Substitutions in a nanobody directed at a Pseudoalteromonas OmpA-like protein

The target was an OmpA-like domain-containing protein from Pseudoalteromonas, possibly just one domain of it.

Target sequence: MRETLFIICLLFSGAAAAATESSSQSKINKLYSYSEYGGGDVIVKLSGNGPSCLAGYWLKKTDPGFQANLSILLAAYHANKDIVVTGHTDQIWSGSSGKYCHVYSVSYR

Starting nanobody: QVQLVESGGGLVQPGGSLRLSCAASGITSSGYVAGWYRQAPGKQRELVARSFLDDPTIYADSVKGRFTISRDNDKSTVYLQMNSLKPEDTAVYYCNIQERPASQTRAIDSWGQGTQVTVSS

Co-folded model of the target and the binder:
């Protein structure tokens, strides 16, 4: 019996990369609060959103960091300061057709 | 828990109008995304209109200028006003409501059983 050796084609399964992305350092263009949707969702749009988060970012009211992040956004918006928002690119806000990424962090830079 | 009942479908001549209603029950707030979809025989379900929270309403290209989605939050009712109806609009029309529970990152969709719209040529 002849042994037939088949070339095994390796299927490369790329592991999903960590799905966070930072905005450009930029100013807030929009900050809206939805008192009922999601129990109090907030959205923010920057002038320099990240390329995967083209519409902006969203805060979930039940996140432990919600109040701290909202406070930073309010201060930056009022003072017209540049900020960086980092968002989860795989956690898109369901309240819009646009891609708002779930906020991981908000920072002054 | 959310139940959606569509009504207002029927038989209509080309150029006619219909108003679809979607009565929702089991909703705890007016904070939801609403939409209308349709499915013709042998075709996939397609978006007709979707009313988002922060965006302009999205309409399918084939219905723009003829159809209007609206809602009455006091009655928990979503409407689709359909004008200048064409034979190509013949389908079962489905109401969709999407809520996001506060503890969840993902939304939950609720669907009605559909209402038939027939536009005879």
């Amino acid at each position: 019996m002849r042994e037939t050796l088949f070339i095994i084609c390796l299927l490369f399964s790329g592991a999903a990369a960590a799905a966070t992305e930072s905005s450009s350092q930029s100013k807030i263009n929009k900050l809206y609060s939805y008192s009922e949707y999601g129990g109090g969702d907030v959205i923010v749009k920057l002038s320099g959103n990240g390329p995967s988060c083209l519409a902006g970012y969203w805060l979930k009211k039940t996140d432990p960091g919600f109040q701290a992040n909202l406070s930073i956004l309010l201060a930056a918006y009022h003072a017209n300061k540049d900020i960086v928002v980092t968002g989860h690119t795989d956690q898109i806000w369901s309240g819009s057709s646009g891609k708002y990424c779930h906020v991981y962090s908000v920072s002054y830079r | 828990q959310v139940q959606l009942v569509e009504s207002g479908g029927g038989l209509v001549q080309p150029g006619g109008s219909l108003r679809l209603s979607c009565a929702a029950s089991g909703i705890t707030s007016s904070g939801y995304v609403a939409g209308w979809y349709r499915q013709a025989p042998g075709k996939q379900r397609e978006l007709v209109a979707r009313s988002f929270l922060d965006d302009p309403t999205i309409y399918a290209d084939s219905v723009k200028g003829r159809f209007t989605i609206s809602r009455d939050n006091d009655k928990s009712t979503v409407y689709l006003q359909m004008n200048s109806l064409k034979p190509e609009d013949t389908a079962v029309y489905y109401c969709n409501i999407q809520e996001r529970p506060a503890s969840q990152t993902r939304a939950i969709d609720s669907w009605g059983q559909g209402t038939q719209v027939t536009v005879s040529s």

The site combined strand residues, including Tyr32, Ile43, Trp58 and Tyr100, with loops carrying Tyr34, Glu36 to Gly38, Asp41, Lys60, Thr62 and Gln91 to Ser97. All structures and outcomes here were computed, not measured.

Numbering is sequential along each chain, with no antibody scheme. Every substitution was in the binder, and three-letter names refer to the target unless marked as the binder's. Each variant was made from, and compared with, the best design so far, called the working design.

1. Glycine 31 to glutamate, phenylalanine 52 to aspartate, aspartate 55 to threonine and arginine 100 to phenylalanine came first. The glycine had grazed Glu36 and Tyr37, the phenylalanine had covered Gly95 to Ser97, and the aspartate had hydrogen-bonded to Ser96 and Ser97. The arginine had formed a salt bridge with Asp41. Predicted affinity fell sharply, and no reliable pose emerged. Losing the ring and the salt bridge may have mattered, but their effects could not be separated.

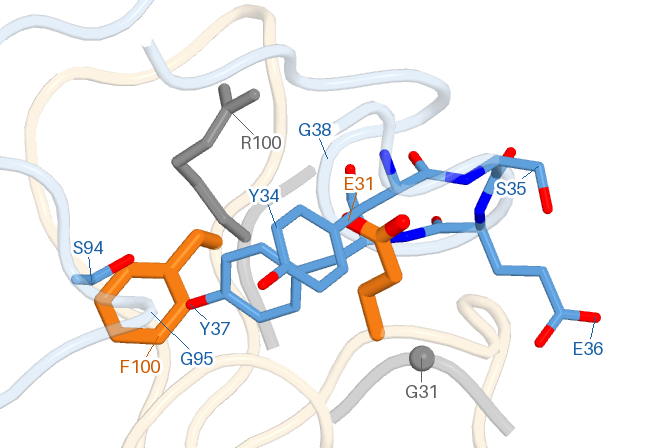
Arginine 100 to phenylalanine and glycine 31 to glutamate, overlaid on the earlier pose near Glu36, Tyr37 and Gly38, with old side chains gray, new ones orange and target residues blue. Each close-up shows one of several predicted models, with close polar atoms joined by dashes; the text goes by what most predictions agree on, which may be fewer bonds.

2. In CDR2, leucine 53 to isoleucine was paired with aspartate 54 to leucine. Leucine 53 had rested against Tyr34, Tyr37, Trp93 and Gly95, while the aspartate had hydrogen-bonded to Ser96 and Tyr100. The modelled interface improved, and this became the working design. Isoleucine kept the same partners, and the new leucine nestled among Tyr32, Ile43, Trp93 and Tyr100, with a backbone hydrogen bond to Gly95. This largely aromatic pocket probably suited a hydrocarbon better than a carboxylate, which is costly to strip of water.

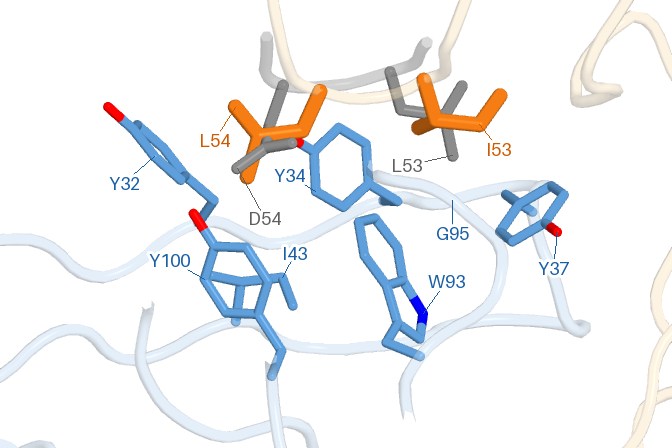
Aspartate 54 to leucine and leucine 53 to isoleucine, with Tyr32, Tyr34, Ile43, Trp93 and Tyr100.

3. Isoleucine 53 to glutamate and aspartate 55 to tyrosine replaced, respectively, a contact with Tyr34, Tyr37 and Trp93 and hydrogen bonds to Ser96 and Ser97. The pair was predicted to destabilize the complex greatly. Tyrosine reached Trp93 and Ser96, but glutamate only brushed Tyr37, and binder Leu54 lost Ile43. A charge among the aromatic rings was a plausible cause.

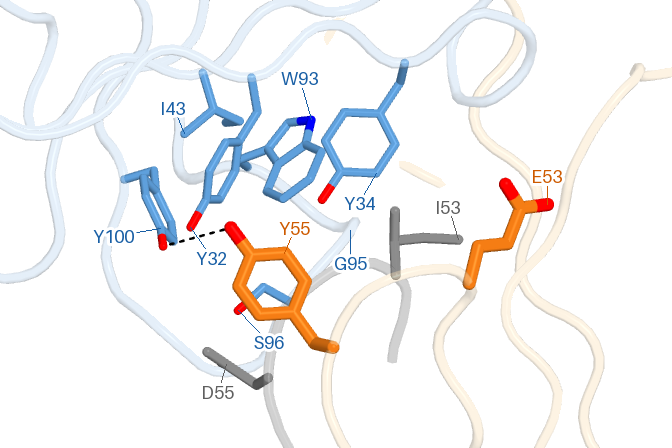
Aspartate 55 to tyrosine and isoleucine 53 to glutamate, with Tyr34, Trp93 and Ser96.

4. This variant combined glycine 31 to lysine, tyrosine 32 to arginine, phenylalanine 52 to isoleucine and leucine 54 to valine. The first two positions had skimmed Tyr37, the phenylalanine had covered Gly95 to Ser97, and the leucine had filled the pocket. Predicted affinity dropped steeply. Lysine met Glu36, but isoleucine scarcely reached Gly95, and valine missed Tyr32, Ile43 and Tyr100. The smaller CDR2 side chains probably buried too little surface.

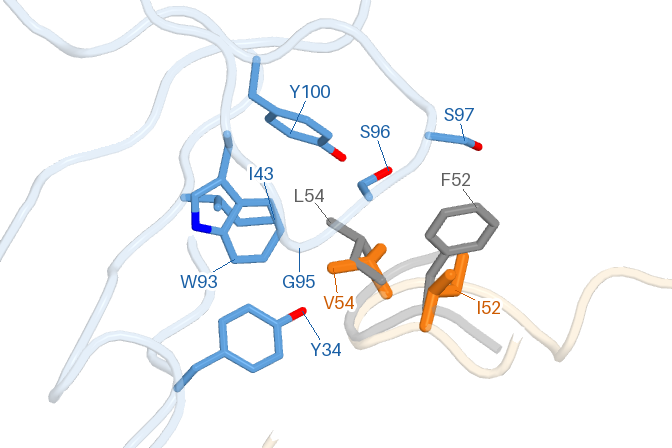
Leucine 54 to valine and phenylalanine 52 to isoleucine, with Trp93, Tyr100 and Gly95 to Ser97.

5. Leucine 54 to phenylalanine changed the pocket residue, alongside threonine 105 to aspartate and alanine 107 to isoleucine. The threonine had contacted Trp58, Gln91 and Lys60, and the alanine had grazed Ser94. The modelled interface deteriorated badly. Phenylalanine met the aromatic residues but missed Ile43, while aspartate made a salt bridge with Lys60 but left Trp58 and Gln91. The lost packing may have outweighed the new charge pair.

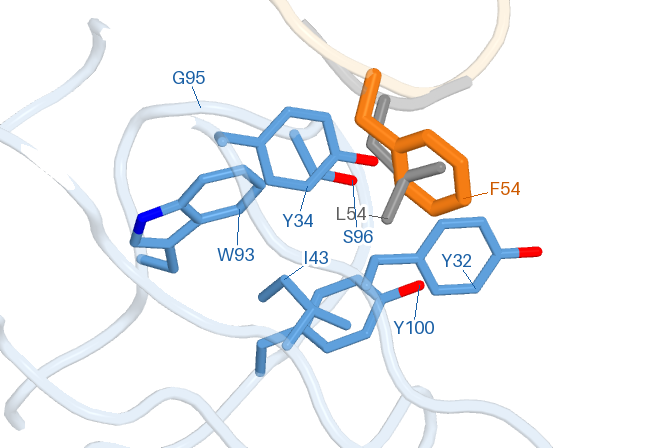
Leucine 54 to phenylalanine, with Tyr32, Tyr34, Ile43, Trp93 and Tyr100.

6. Glycine 31 to lysine, beside Glu36 and Tyr37, accompanied leucine 54 to isoleucine in the pocket. Together they were predicted to diminish binding. Lysine leaned on Glu36 and Tyr37, while isoleucine gained Tyr34 and Ser96 but lost Tyr32 and Ile43. Since leucine and isoleucine are isomers, shape may have mattered as well as hydrophobicity.

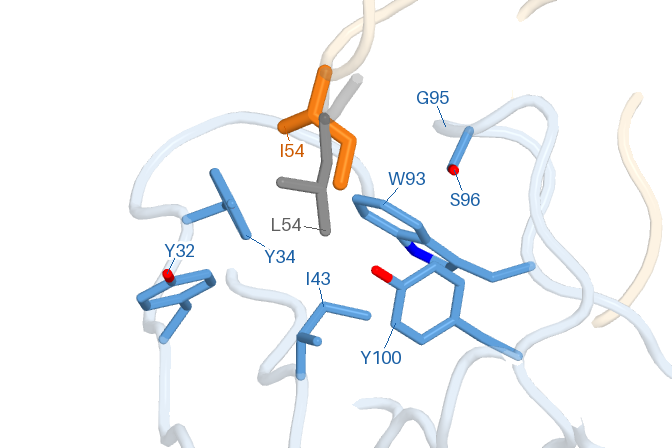
Leucine 54 to isoleucine, with Tyr32, Tyr34, Ile43 and Trp93.

7. Next came serine 29 to alanine, aspartate 55 to alanine, serine 103 to glutamine and glutamine 104 to serine. Serine 29 had touched Glu36, the aspartate had bonded to Ser96 and Ser97, and the other two had brushed Lys60. Predicted affinity rose, and all four were carried forward. The new glutamine lay against Thr62, but both alanines made only faint contact, and binder Thr105 lost its hydrogen bond to Lys60. The contacts did not readily explain the gain.

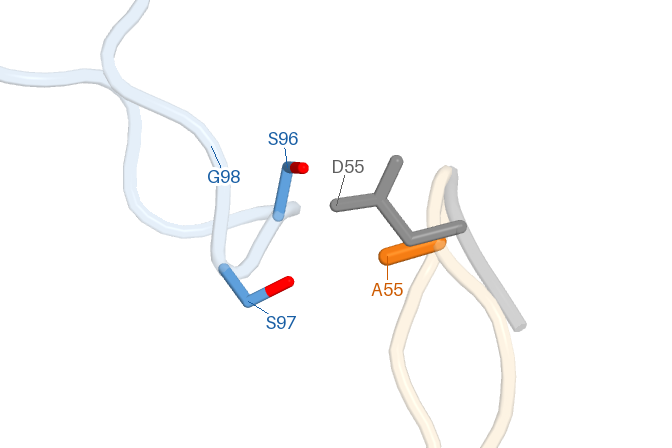
Aspartate 55 to alanine, with Ser96, Ser97 and Gly98.

8. Glycine 31 to isoleucine, phenylalanine 52 to proline and threonine 105 to valine were tried together. The glycine had bordered Glu36, the phenylalanine had covered Gly95 to Ser97, and the threonine had met Trp58, Lys60, Gln91 and His102. The prediction was a far less stable complex, with no dependable pose. Proline may have distorted CDR2 besides removing the ring.

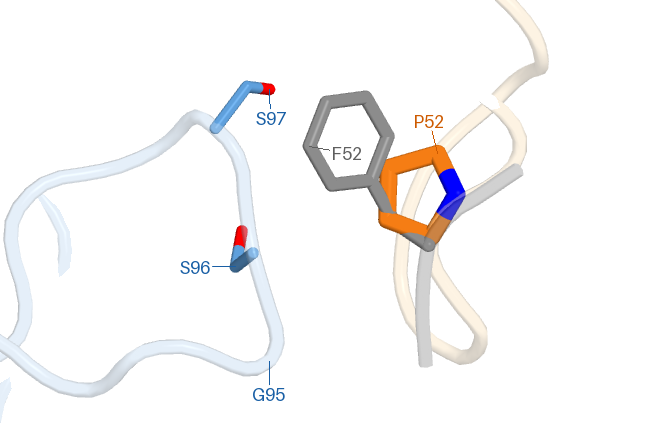
Phenylalanine 52 to proline, overlaid on the earlier pose beside Gly95 to Ser97.

9. Glycine 31 to phenylalanine and phenylalanine 52 to tyrosine joined isoleucine 58 to valine and arginine 106 to lysine. Of the old residues, only the phenylalanine had made substantial contact, along Gly95 to Ser97. Predicted affinity was about level, so the working design stayed. Tyrosine covered the same stretch, suggesting that either flat ring could lie against this loop of small residues.

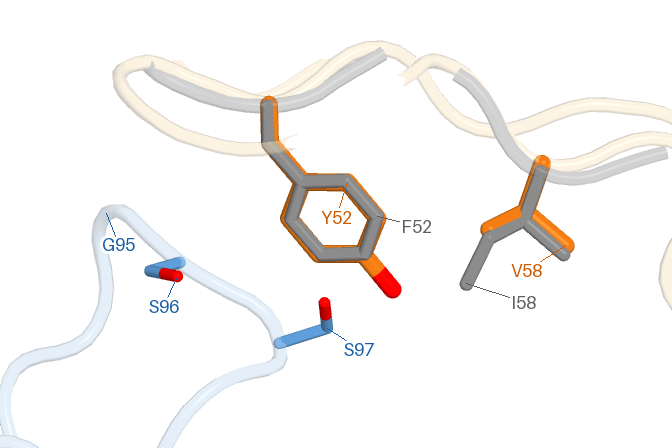
Phenylalanine 52 to tyrosine and isoleucine 58 to valine, with Gly95 to Ser97.

10. Isoleucine 53 to leucine and leucine 54 to proline altered the pair against Trp93 and the tyrosines, while aspartate 109 to glutamate changed a residue with no lasting contact. This was predicted to diminish binding severely. The pose shifted, leaving proline on Tyr32 and Tyr34 and breaking the backbone bonds to Gly95. Leucine 53 had fitted in the starting design, so proline, which lacks an amide hydrogen, was the likelier cause.

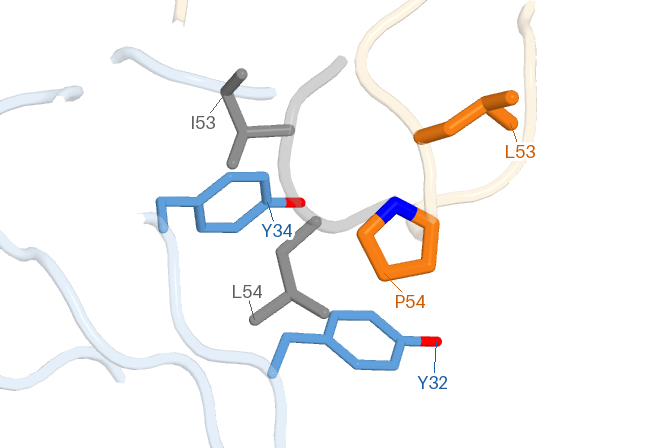
Leucine 54 to proline and isoleucine 53 to leucine near Tyr32 and Tyr34, with the old binder overlaid on the new pose.

11. Isoleucine 58 to threonine changed a residue that had grazed Ser97, and arginine 106 to lysine one with no regular partner. The modelled interface was essentially unchanged, and neither was kept. Neither new side chain engaged the target consistently, so both positions seemed peripheral.

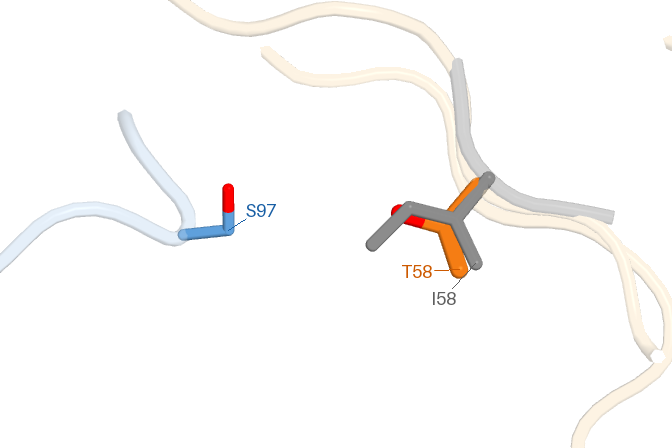
Isoleucine 58 to threonine, with Ser97.

12. Serine 30 to alanine, phenylalanine 52 to aspartate, alanine 55 to serine and arginine 100 to serine followed. Positions 30 and 55 had made light contacts, whereas the phenylalanine had covered Gly95 to Ser97 and the arginine had engaged Gly38, Asp41, Trp58 and Lys60. Predicted affinity fell a long way, and the binder could not be placed with confidence. As in the first variant, removing both ring and arginine was the likely reason.

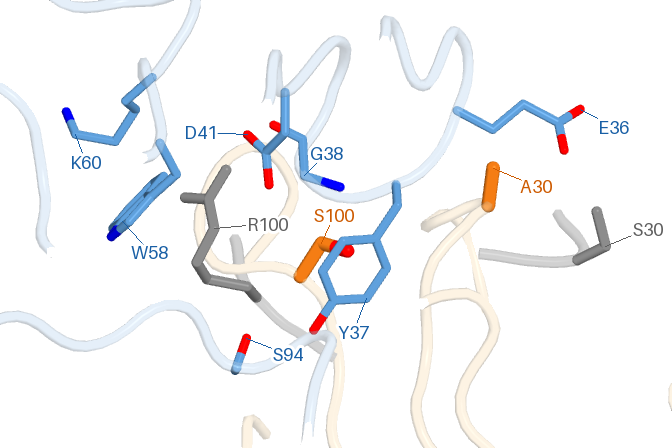
Arginine 100 to serine and serine 30 to alanine, overlaid on the earlier pose near Glu36, Asp41 and Trp58.

13. In CDR1, glycine 31 to serine came with valine 33 to phenylalanine. The glycine had skimmed Glu36 and Tyr37, and the valine had rested on Gly95. The substitutions were predicted to destabilize the complex strongly. Serine kept the same light contacts, while phenylalanine lay against Tyr37 instead of Gly95. The ring may have been too bulky, though the contacts alone did not explain so large a loss.

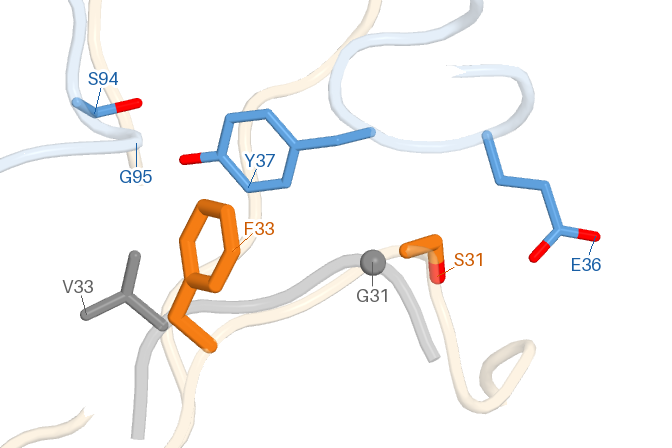
Valine 33 to phenylalanine and glycine 31 to serine, with Glu36, Tyr37 and Gly95.

14. Serine 30 to glycine was combined with glutamate 99 to arginine and proline 101 to leucine. The serine had brushed Glu36, and the others had lacked steady partners. The set was predicted to boost binding and entered the working design. Glycine made a backbone hydrogen bond with Tyr37, which arginine also grazed. Binder Thr28 bonded to Glu36, and binder Ala55 settled against Ser96. Glycine's flexibility may have let CDR1 approach, and the charge reversal may have suited the site's acidic residues, but neither was tested alone.

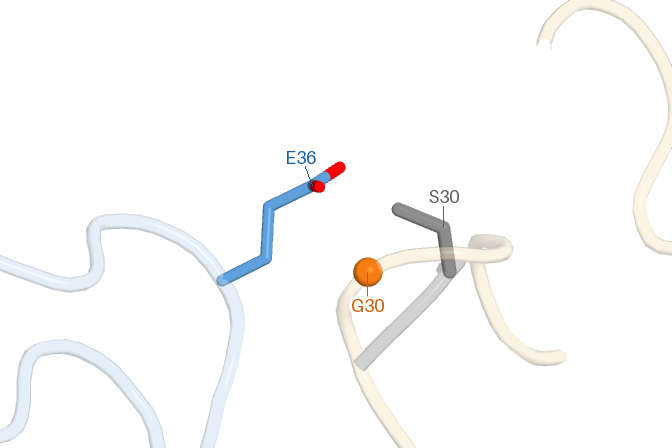
Serine 30 to glycine, with Glu36.

15. Valine 33 to lysine and phenylalanine 52 to glutamine replaced residues lying against Tyr37 and Gly95, and along Gly95 to Ser97, respectively. The modelled interface deteriorated markedly. Lysine hydrogen-bonded to the Ser94 backbone and glutamine to Ser97, but these bonds apparently could not make up for the lost nonpolar packing.

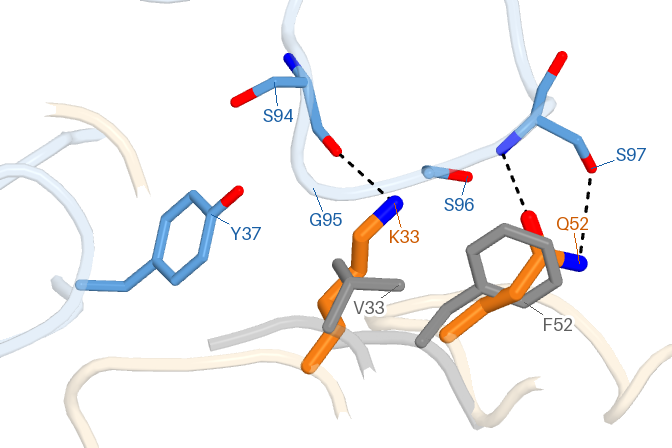
Phenylalanine 52 to glutamine and valine 33 to lysine, with Tyr37 and Ser94 to Ser97.

16. This variant carried threonine 28 to leucine, glycine 30 to leucine, leucine 54 to phenylalanine and alanine 102 to histidine. Leucine 54 had filled the pocket, and the others had hydrogen-bonded to Glu36, Tyr37 and Thr62, respectively. A large fall in predicted affinity followed. Histidine kept the Thr62 bond, but the CDR1 bonds vanished and phenylalanine again missed Ile43. Either loss could have contributed.

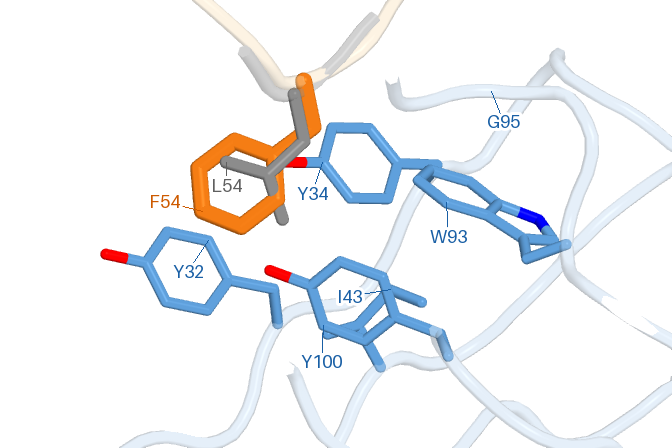
Leucine 54 to phenylalanine, with Tyr32, Ile43, Trp93 and Tyr100.

17. Leucine 54 to valine shortened the pocket residue, and alanine 102 to glycine trimmed one whose backbone had bonded to Thr62. Predicted affinity fell. Both kept their backbone bonds, but valine packed only against Trp93, and binder Gly30 lost its bond to Tyr37. An underfilled pocket was the probable explanation.

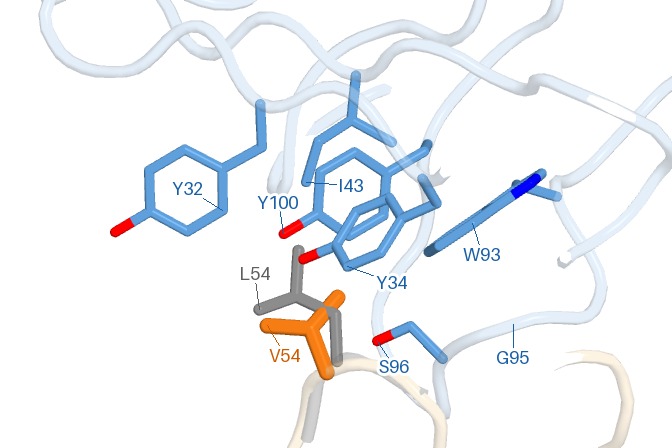
Leucine 54 to valine, with Tyr32, Tyr34, Ile43, Trp93 and Tyr100.

18. In CDR3, glutamine 98 to histidine accompanied arginine 100 to tyrosine. The glutamine had grazed Tyr37 and Ser94, while the arginine had paired with Asp41 and bonded to the Gly38 backbone. The complex was predicted to be greatly destabilized. Histidine bonded to Ser94 and tyrosine to Asp41, but the salt bridge and Gly38 bond were gone, and binder Thr105 left Trp58 and Gln91. A neutral hydroxyl seemed a poor substitute for the charged group.

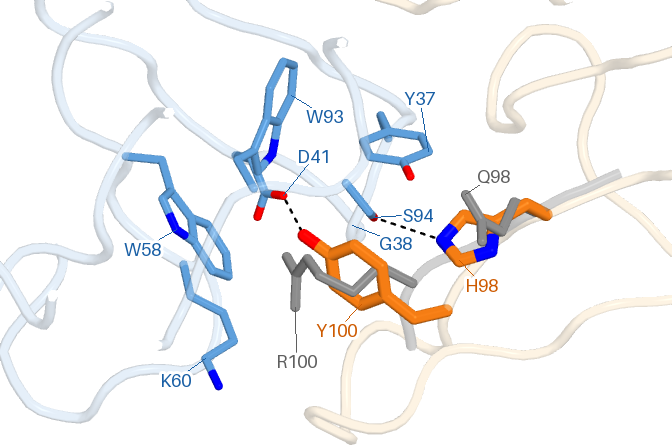
Arginine 100 to tyrosine and glutamine 98 to histidine, with Gly38, Asp41, Trp58 and Ser94.

19. Glycine 31 to leucine, arginine 100 to serine and threonine 105 to aspartate were made together. The glycine had bordered Tyr37, the arginine had paired with Asp41, and the threonine had rested on Trp58, Lys60 and Gln91. The modelled interface deteriorated severely. Leucine and serine touched Tyr37, but the salt bridge disappeared, aspartate found no steady partner, and CDR1 lost its hydrogen bonds. New backbone bonds to Lys60 apparently did not compensate.

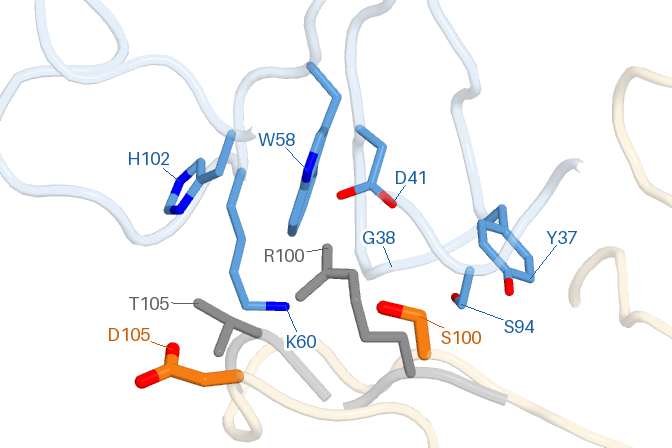
Arginine 100 to serine and threonine 105 to aspartate, with Tyr37, Asp41, Trp58 and Lys60.

The best design was variant 14, which also carried the substitutions of variants 2 and 7. Its interface was modelled with confidence, and its predicted affinity was far above that of the start.

Final sequence: QVQLVESGGGLVQPGGSLRLSCAASGITAGGYVAGWYRQAPGKQRELVARSFILAPTIYADSVKGRFTISRDNDKSTVYLQMNSLKPEDTAVYYCNIQRRLAQSTRAIDSWGQGTQVTVSS

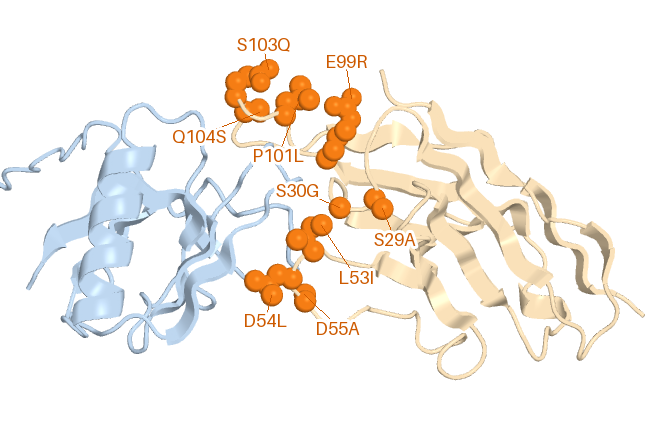
The final complex, with the target pale blue, the binder pale orange and side chains that differ from the start as orange spheres.

The predictions favor a hydrophobic CDR2. That means an aromatic ring at binder position 52 over Gly95 to Ser97, isoleucine or leucine at 53 against Tyr34, Tyr37 and Trp93, and leucine at 54, the only residue tried there that reached Ile43. In CDR3 they favor arginine at 100, paired with Asp41, and threonine at 105 against Trp58 and Gln91. In CDR1 they favor a compact valine at 33 and, more tentatively, glycine at 30 with threonine at 28, bonding to Tyr37 and Glu36. Binder positions 58 and 106 tolerated modest changes.

The predictions argue against charge at binder positions 52 to 54, proline at 52 or 54, bulk or charge at 33, aspartate at 105, and giving up the Asp41 salt bridge. Because substitutions always came in groups, each of these preferences remains an inference.